The target is 6-carboxy-5,6,7,8-tetrahydropterin synthase from the Terrabacteria group, possibly a single domain of it.

Target sequence: MSSNQEEIPEIKKTESNSETWIIGKEFRFEASHQLPNHDGKCARLHGHSWRGVIYVSGNELVNSGGKQGMIMDYGDIKKHLKPLLDDYLDHYHLNETTGLVNPTSEAIAKWIYEQLENKIPGLVAVRIDETCTSQCIYSKGKNNFLIL

Starting minibinder: MEERIEKVIERIEKVIDTDKERMIELLEEVLDLMKQAEEVDESFAVQGKDYSIVIMKYGIVMRDKKFGILFKKSAENYEELIEALEELINKLR

Structure prediction before any mutation:
Amino acid sequence: MSSNQEEIPEIKKTESNSETWIIGKEFRFEASHQLPNHDGKCARLHGHSWRGVIYVSGNELVNSGGKQGMIMDYGDIKKHLKPLLDDYLDHYHLNETTGLVNPTSEAIAKWIYEQLENKIPGLVAVRIDETCTSQCIYSKGKNNFLIL
Amino acid sequence: MEERIEKVIERIEKVIDTDKERMIELLEEVLDLMKQAEEVDESFAVQGKDYSIVIMKYGIVMRDKKFGILFKKSAENYEELIEALEELINKLR
Repeated sequence: MSSNQEEIPEIKKTESNSETWIIGKEFRFEASHQLPNHDGKCARLHGHSWRGVIYVSGNELVNSGGKQGMIMDYGDIKKHLKPLLDDYLDHYHLNETTGLVNPTSEAIAKWIYEQLENKIPGLVAVRIDETCTSQCIYSKGKNNFLIL
Repeated sequence: MEERIEKVIERIEKVIDTDKERMIELLEEVLDLMKQAEEVDESFAVQGKDYSIVIMKYGIVMRDKKFGILFKKSAENYEELIEALEELINKLR
């Protein structure tokens, strides 16, 4: 009786999990853009040092191996993000590389989310900071709004 | 200081497509102004018909609008940004 317990293996896995973790991976890039419909200076070419965060949610931690205890390794998030930075975002003109006609922070956040949503399990939101005092968070579905 | 740099940027815009020697002289003026400042947090953009240059807090890019990136350099801090601008100027010579 003291050596048990193979008999309770499924309860946690078959029940609704009430715990949720959200992790964030920060990134940055240098990019120019133009907002052709803007009634001020943003209609001209200008650049920013952008910051962003990839938010991933999960309700179970990895239970074995080198990633044990994590929702996801931050390096794995970076691995999927790096091609976007290298090929589309960092040191580019966003109107050209993303194909966005009006690449506002909102459009850029949505664009990044859409590039990653089928590559990063548990992706819930993308944040884009155009300046140090402004931020935009894009998420899909109404439940993601309640978490943030 | 940012206003002084912006005025030189406006002058670069007028010559970037047509007078390489004058563009380089004006970029050297931007470099000198940036060296006089302890730090500049504002970004600057030169937009010509054929070329553009964008100087951002953590990097510089120069593009040929038809043929793509001619120069890019990341910077981790202001001193590296100064070095990146020096490198661009030297490459243009």

All structures and outcomes below were computed by modelling the complex, and none was measured.

## Mutant 1: positions 12, 56 and 59

The binder received three substitutions: I to M at position 12 in helix 1, M to F at position 56 in a loop, and G to S at position 59 in strand 3. The starting design had no reliable placement on the target, so the old residues had no assignable partners. The mutant was predicted to bind better and became the template, the basis for further substitutions.

F56 packed against the target's E30, A31 and G47. S59 hydrogen-bonded to the target's E30 and H91, with a backbone bond to E30 as well, while M12 made no consistent contact. A flat ring beside a small polar anchor may have helped settle the binder, although no substitution could be credited alone.

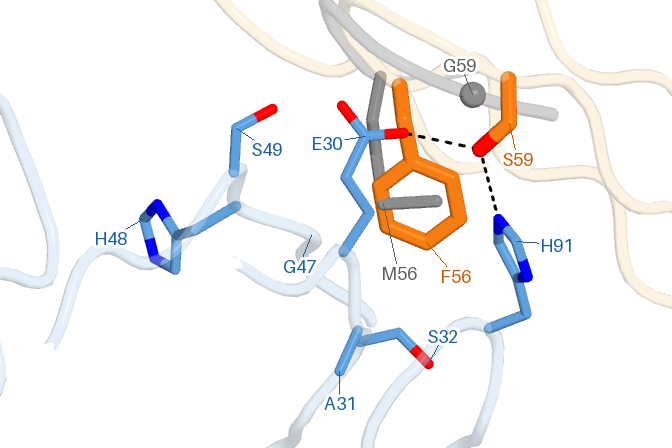
M to F at position 56 and G to S at position 59 near the target's E30, A31, G47 and H91, with old side chains gray, new ones orange and target residues blue. Only one of the repeated predictions is pictured each time, with dashes for its possible hydrogen bonds; the text follows the consensus of the predictions, so the two can differ.

## Mutant 2: position 34

In helix 2, M to L at position 34 replaced a residue with no regular target partner. Predicted binding was about the same, and the template was kept. L34 also stayed off the interface, where exchanging similar hydrophobic side chains probably mattered little.

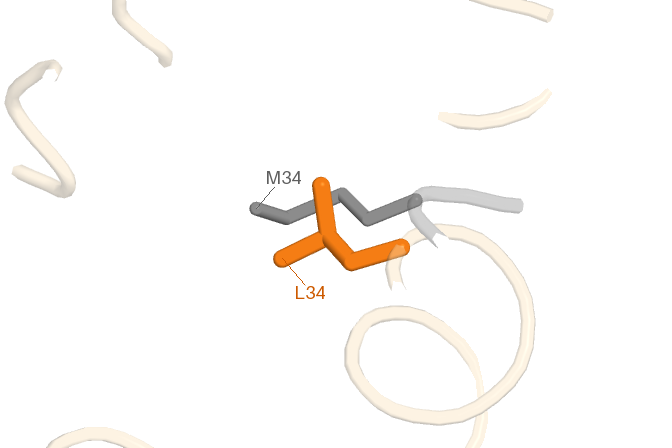
M to L at position 34, with no target residue near enough to show.

## Mutant 3: positions 44 and 67

F to H at position 44 in strand 1 accompanied F to Y at position 67 in a loop. Neither phenylalanine had touched the target consistently. The pair was computed to be favorable, and both were carried forward. The new rings were more polar but found no stable partners either, so contacts did not explain the gain.

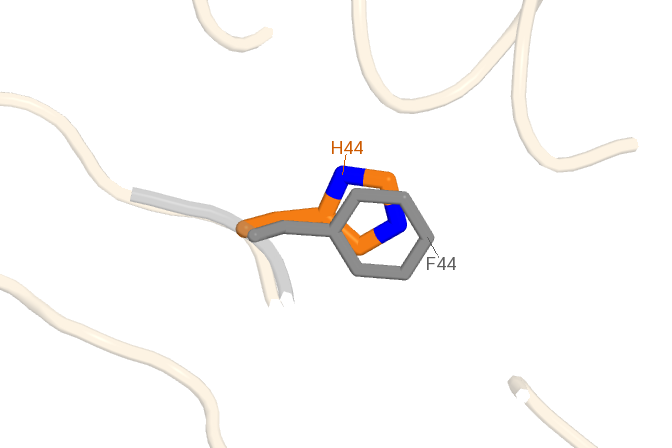
F to H at position 44, with no target residue in range.

## Mutant 4: positions 13, 43 and 54

This mutant combined E to K at position 13, S to G at position 43 and V to I at position 54. E13, in helix 1, had formed a salt bridge with the target's R44. The loop residue S43 had rested against the target's G47 and hydrogen-bonded to its backbone, and V54, in strand 2, had grazed the target's S32 and L45.

The mutant was predicted to bind far worse and was discarded. It no longer had a dependable position on the target. Lysine would put a positive charge near an arginine, and glycine would remove a hydroxyl and loosen the loop. Either could have been responsible, as could the bulkier isoleucine.

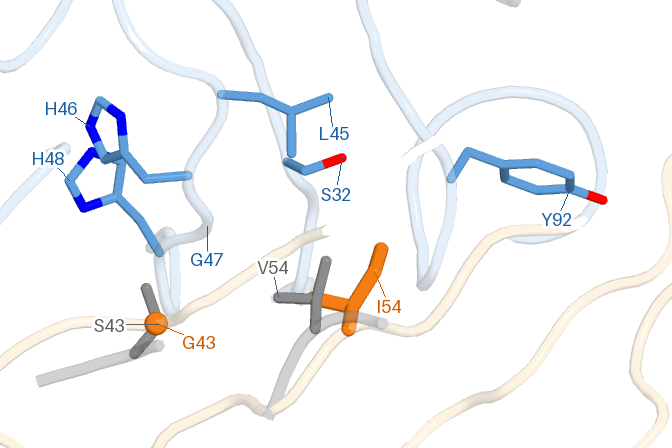
S to G at position 43 and V to I at position 54, beside the target's S32, L45 and G47.

## Mutant 5: positions 60 and 68

I to V at position 60 in strand 3 came with G to R at position 68 in a loop. Neither old residue had a lasting target contact. Predicted binding improved, making this the new template.

V60 and R68 stayed out of contact, but the binder's R63 traded its salt bridge with the target's E96 for hydrogen bonds to the target's S32 and the backbone of H91 and Y92. The binder's Q47 lost a hydrogen bond to the target's Q34. The benefit may therefore have been indirect, through repositioning R63.

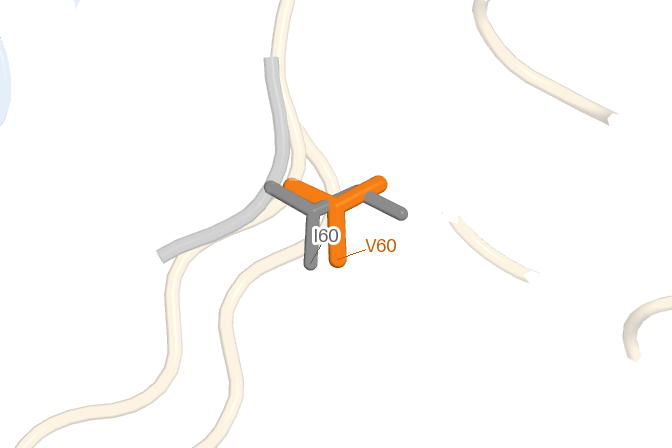
I to V at position 60, with no target residue close by.

## Mutant 6: position 82

I to V at position 82 shortened a helix 3 residue that had no consistent target contact. The substitution was computed to be roughly neutral and was not adopted. V82 made no contact either, so the missing methyl group probably cost the interface nothing.

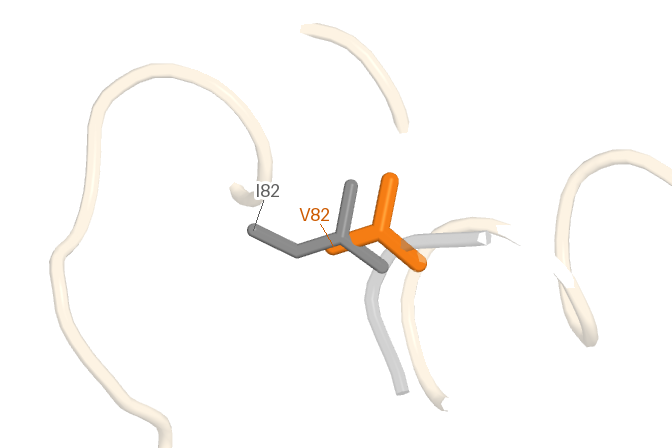
I to V at position 82, too far from the target for its residues to appear.

## Mutant 7: positions 47, 56 and 61

The substitutions were Q to L at position 47, F to Y at position 56 and V to I at position 61. Q47, in strand 1, had lain against the target's L45, and V61, in strand 3, against its H91. F56 had covered the target's E30, A31, S32 and G47.

The combination was computed to be strongly unfavorable, and the template stood. The binder could no longer be placed with confidence. An added hydroxyl at 56 or methyl at 61 may have crowded a close fit, and leucine removed a polar amide at 47, but these effects could not be separated.

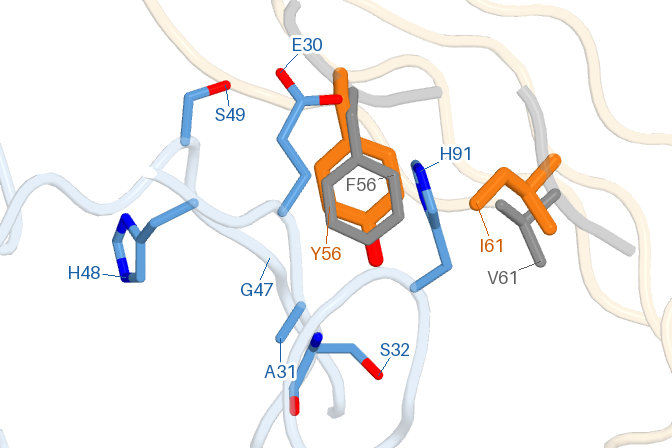
F to Y at position 56 and V to I at position 61, with the target's E30, A31, S32, G47 and H91.

## Mutant 8: position 46

V to Q at position 46 altered a strand 1 residue that only brushed the target's L45. Predicted binding hardly moved, so valine stayed. Q46 brushed L45 too, and the binder's R63 stopped packing on the target's Y92. Such a peripheral position apparently tolerated polar and hydrophobic side chains alike.

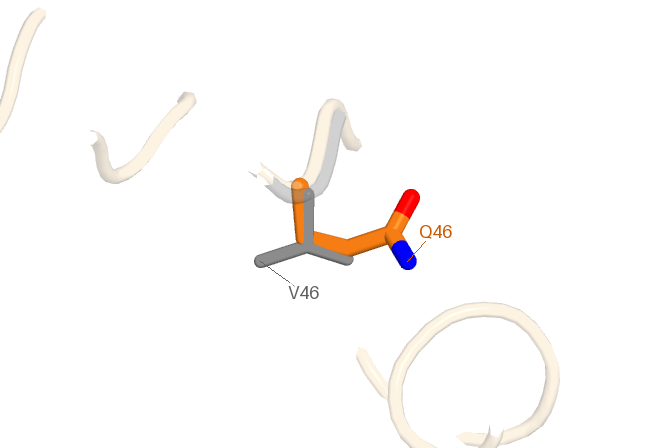
V to Q at position 46, with no target residue close enough to include.

## Mutant 9: position 56

F to W at position 56 enlarged the ring lying on the target's E30, A31, S32 and G47. This mutant was predicted to bind much worse and was dropped.

W56 kept E30, A31 and S32 but reached H48 and H91 instead of G47. The binder's K57 gained a backbone hydrogen bond to the target's S49, and its S59 bonded to the target's H91. However, the binder's R63 lost its packing on the target's Y92 and H93. The larger ring probably shifted the binder, disturbing the fit elsewhere despite the new contacts. A tight space at 56 would also be consistent with the tyrosine in mutant 7.

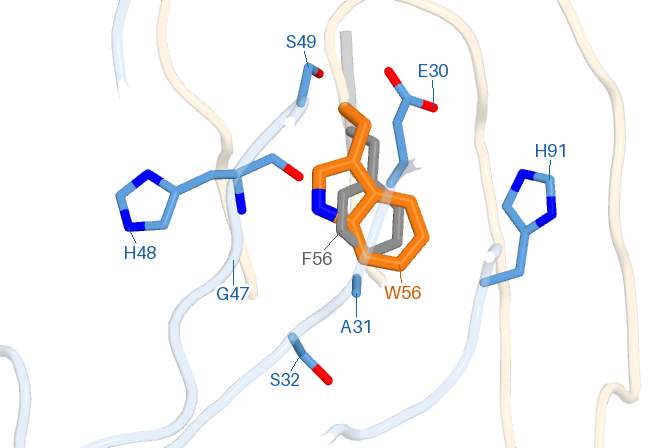
F to W at position 56, among the target's E30, A31, S32, G47, H48 and H91.

## Mutant 10: positions 6 and 52

E to Y at position 6 in helix 1 was paired with S to V at position 52 in strand 2. E6 had no regular partner, and S52 lightly touched the target's L45. The computed effect was highly unfavorable, and neither substitution was kept.

Y6 skimmed the target's R44 and V52 packed on its L45, while the binder's R63 lost its hydrogen bond to the target's Y92 backbone. Removing a negative charge near R44, or wedging valine against L45, might have hurt, but the contacts did not clearly explain so large a loss.

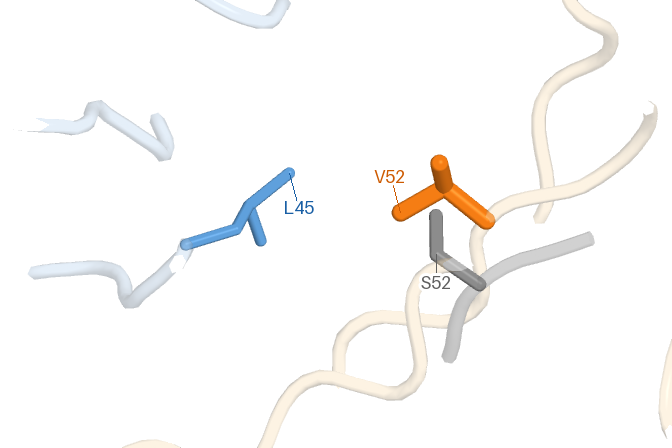
S to V at position 52, next to the target's L45.

## Mutant 11: position 63

R to Y at position 63 changed the strand 3 residue that hydrogen-bonded to the target's S32 and the backbone of H91 and Y92, and packed on Y92 and H93. The mutant was predicted to bind better and took over as the template.

Y63 preserved those hydrogen bonds and packed on H91 and Y92. The binder's Q47 regained its bond to the target's Q34, and its V54 and Y67 settled against the target's L45. Tyrosine probably offered a similar polar reach on a more rigid side chain suited to aromatic neighbors.

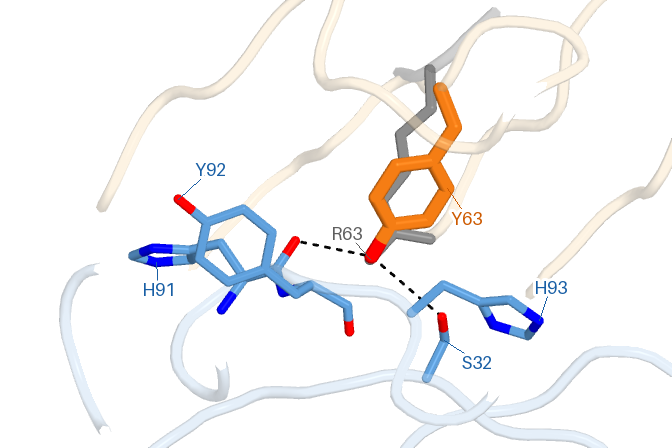
R to Y at position 63, with the target's S32, H91, Y92 and H93.

## Mutant 12: position 82

I to V at position 82, still without a target partner, was tried on the new template. Predicted binding was essentially unchanged, and isoleucine remained. As before, V82 stayed off the interface.

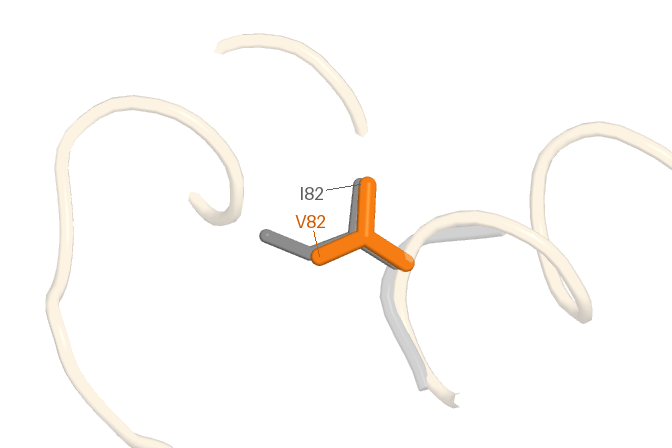
I to V at position 82, with no target residue nearby.

## Mutant 13: position 63

Y to T at position 63 replaced the ring that engaged the target's S32, H91 and Y92. Predicted binding became far worse, so tyrosine was retained.

T63 held no stable contact. The binder's V54 and Y67 also came off the target's L45, and F56 came off its S32. Threonine has a hydroxyl but was probably too short to deliver it, whereas both arginine and tyrosine spanned the gap.

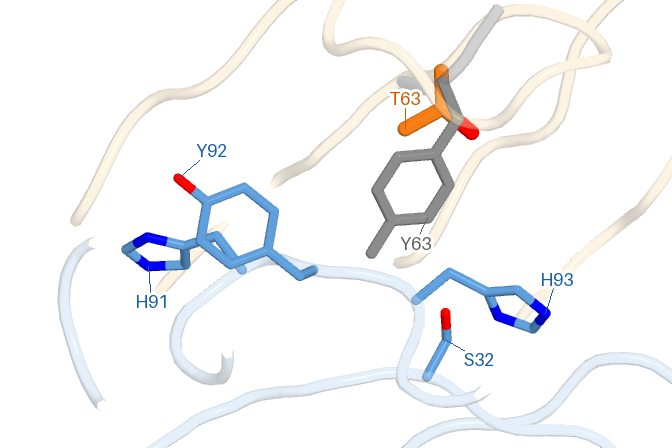
Y to T at position 63, facing the target's S32, H91, Y92 and H93.

## Mutant 14: position 40

V to I at position 40 enlarged a loop residue with no steady partner. The computed effect was negligible, and the template stood. I40 made no contact, and a new salt bridge between the binder's E6 and the target's R44 brought no evident benefit, perhaps because exposed charge pairs compete with water.

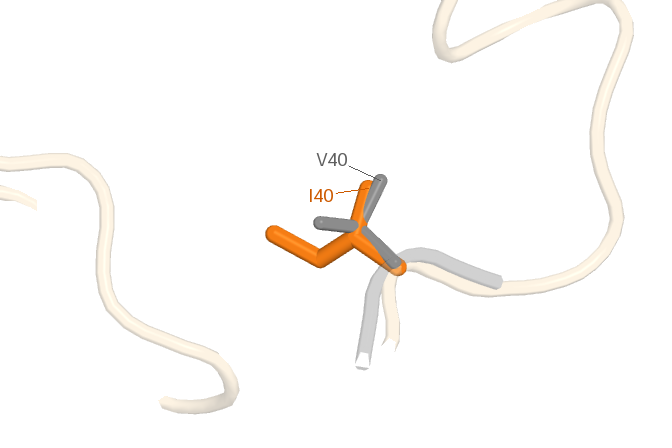
V to I at position 40, with no target residue in range.

## Mutant 15: position 34

M to L at position 34 revisited a helix 2 residue that still lacked target contacts. It was again computed to be neutral and was left out. L34 found no partner either.

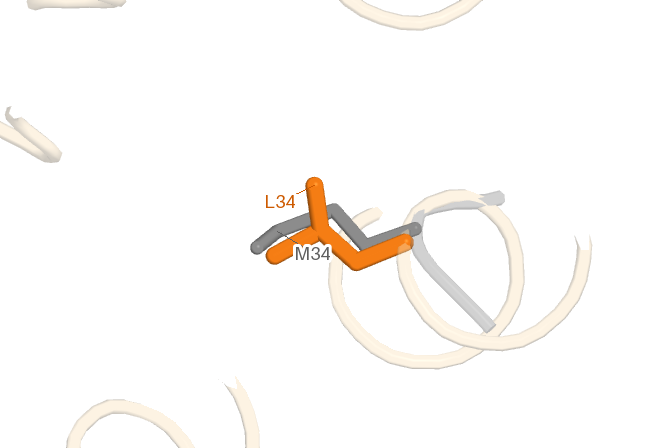
M to L at position 34, with no target residue close enough to appear.

## Mutant 16: positions 4 and 19

R to K at position 4 in helix 1 accompanied D to N at position 19 in a loop. Neither had engaged the target consistently. The mutant was predicted to bind about as well as the template, which was kept. K4 and N19 likewise made no contacts, which probably explained the indifference.

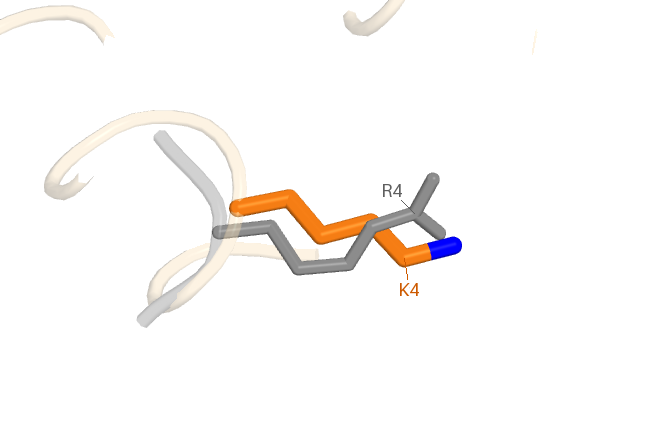
R to K at position 4, with no target residue near enough to show.

## What the predictions favored

The best design was mutant 11, which carried M12, H44, F56, S59, V60, Y63, Y67 and R68. It had a confidently modelled interface and was predicted to bind far better than the start.

Final sequence: MEERIEKVIERMEKVIDTDKERMIELLEEVLDLMKQAEEVDESHAVQGKDYSIVIFKYSVVMYDKKYRILFKKSAENYEELIEALEELINKLR

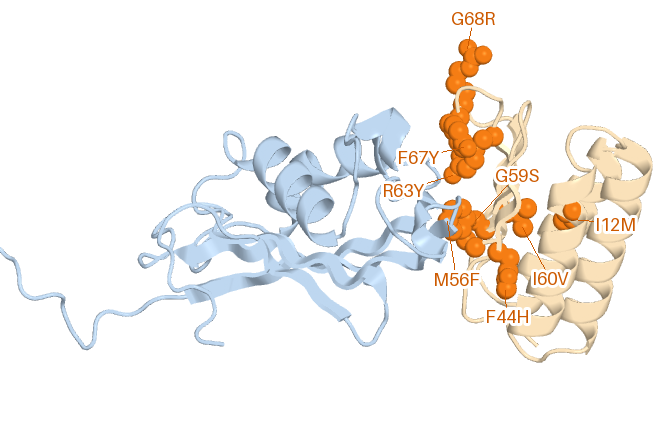
The whole final complex, with the target pale blue, the binder pale orange and side chains that differ from the start as orange spheres.

The clearest preferences were at binder positions 56 and 63. At 56, the predictions favored a phenylalanine-sized ring over the target's E30, A31, S32 and G47. At 63, they favored a long side chain able to hydrogen-bond to the target's S32 and the backbone of H91 and Y92, with tyrosine ahead of arginine.

The supporting contacts were never tested singly. The backbones of the binder's K57, Y58 and S59, and the S59 hydroxyl, bonded to the target's E30. The binder's A45, Q47, V54 and Y67 surrounded the target's L45, while its V61, I69, K72 and S74 met the target's H91. The acidic E13 paired with the target's R44, and the small, polar S43 fitted against its G47.

The predictions argued against tryptophan at 56 and a short side chain at 63. Less certainly, since these came in combinations, they discouraged reversing the charge at 13, removing the side chain at 43, and adding bulk at 52, 54 or 61. Conservative substitutions at 4, 19, 34, 40 and 82 offered no predicted gain.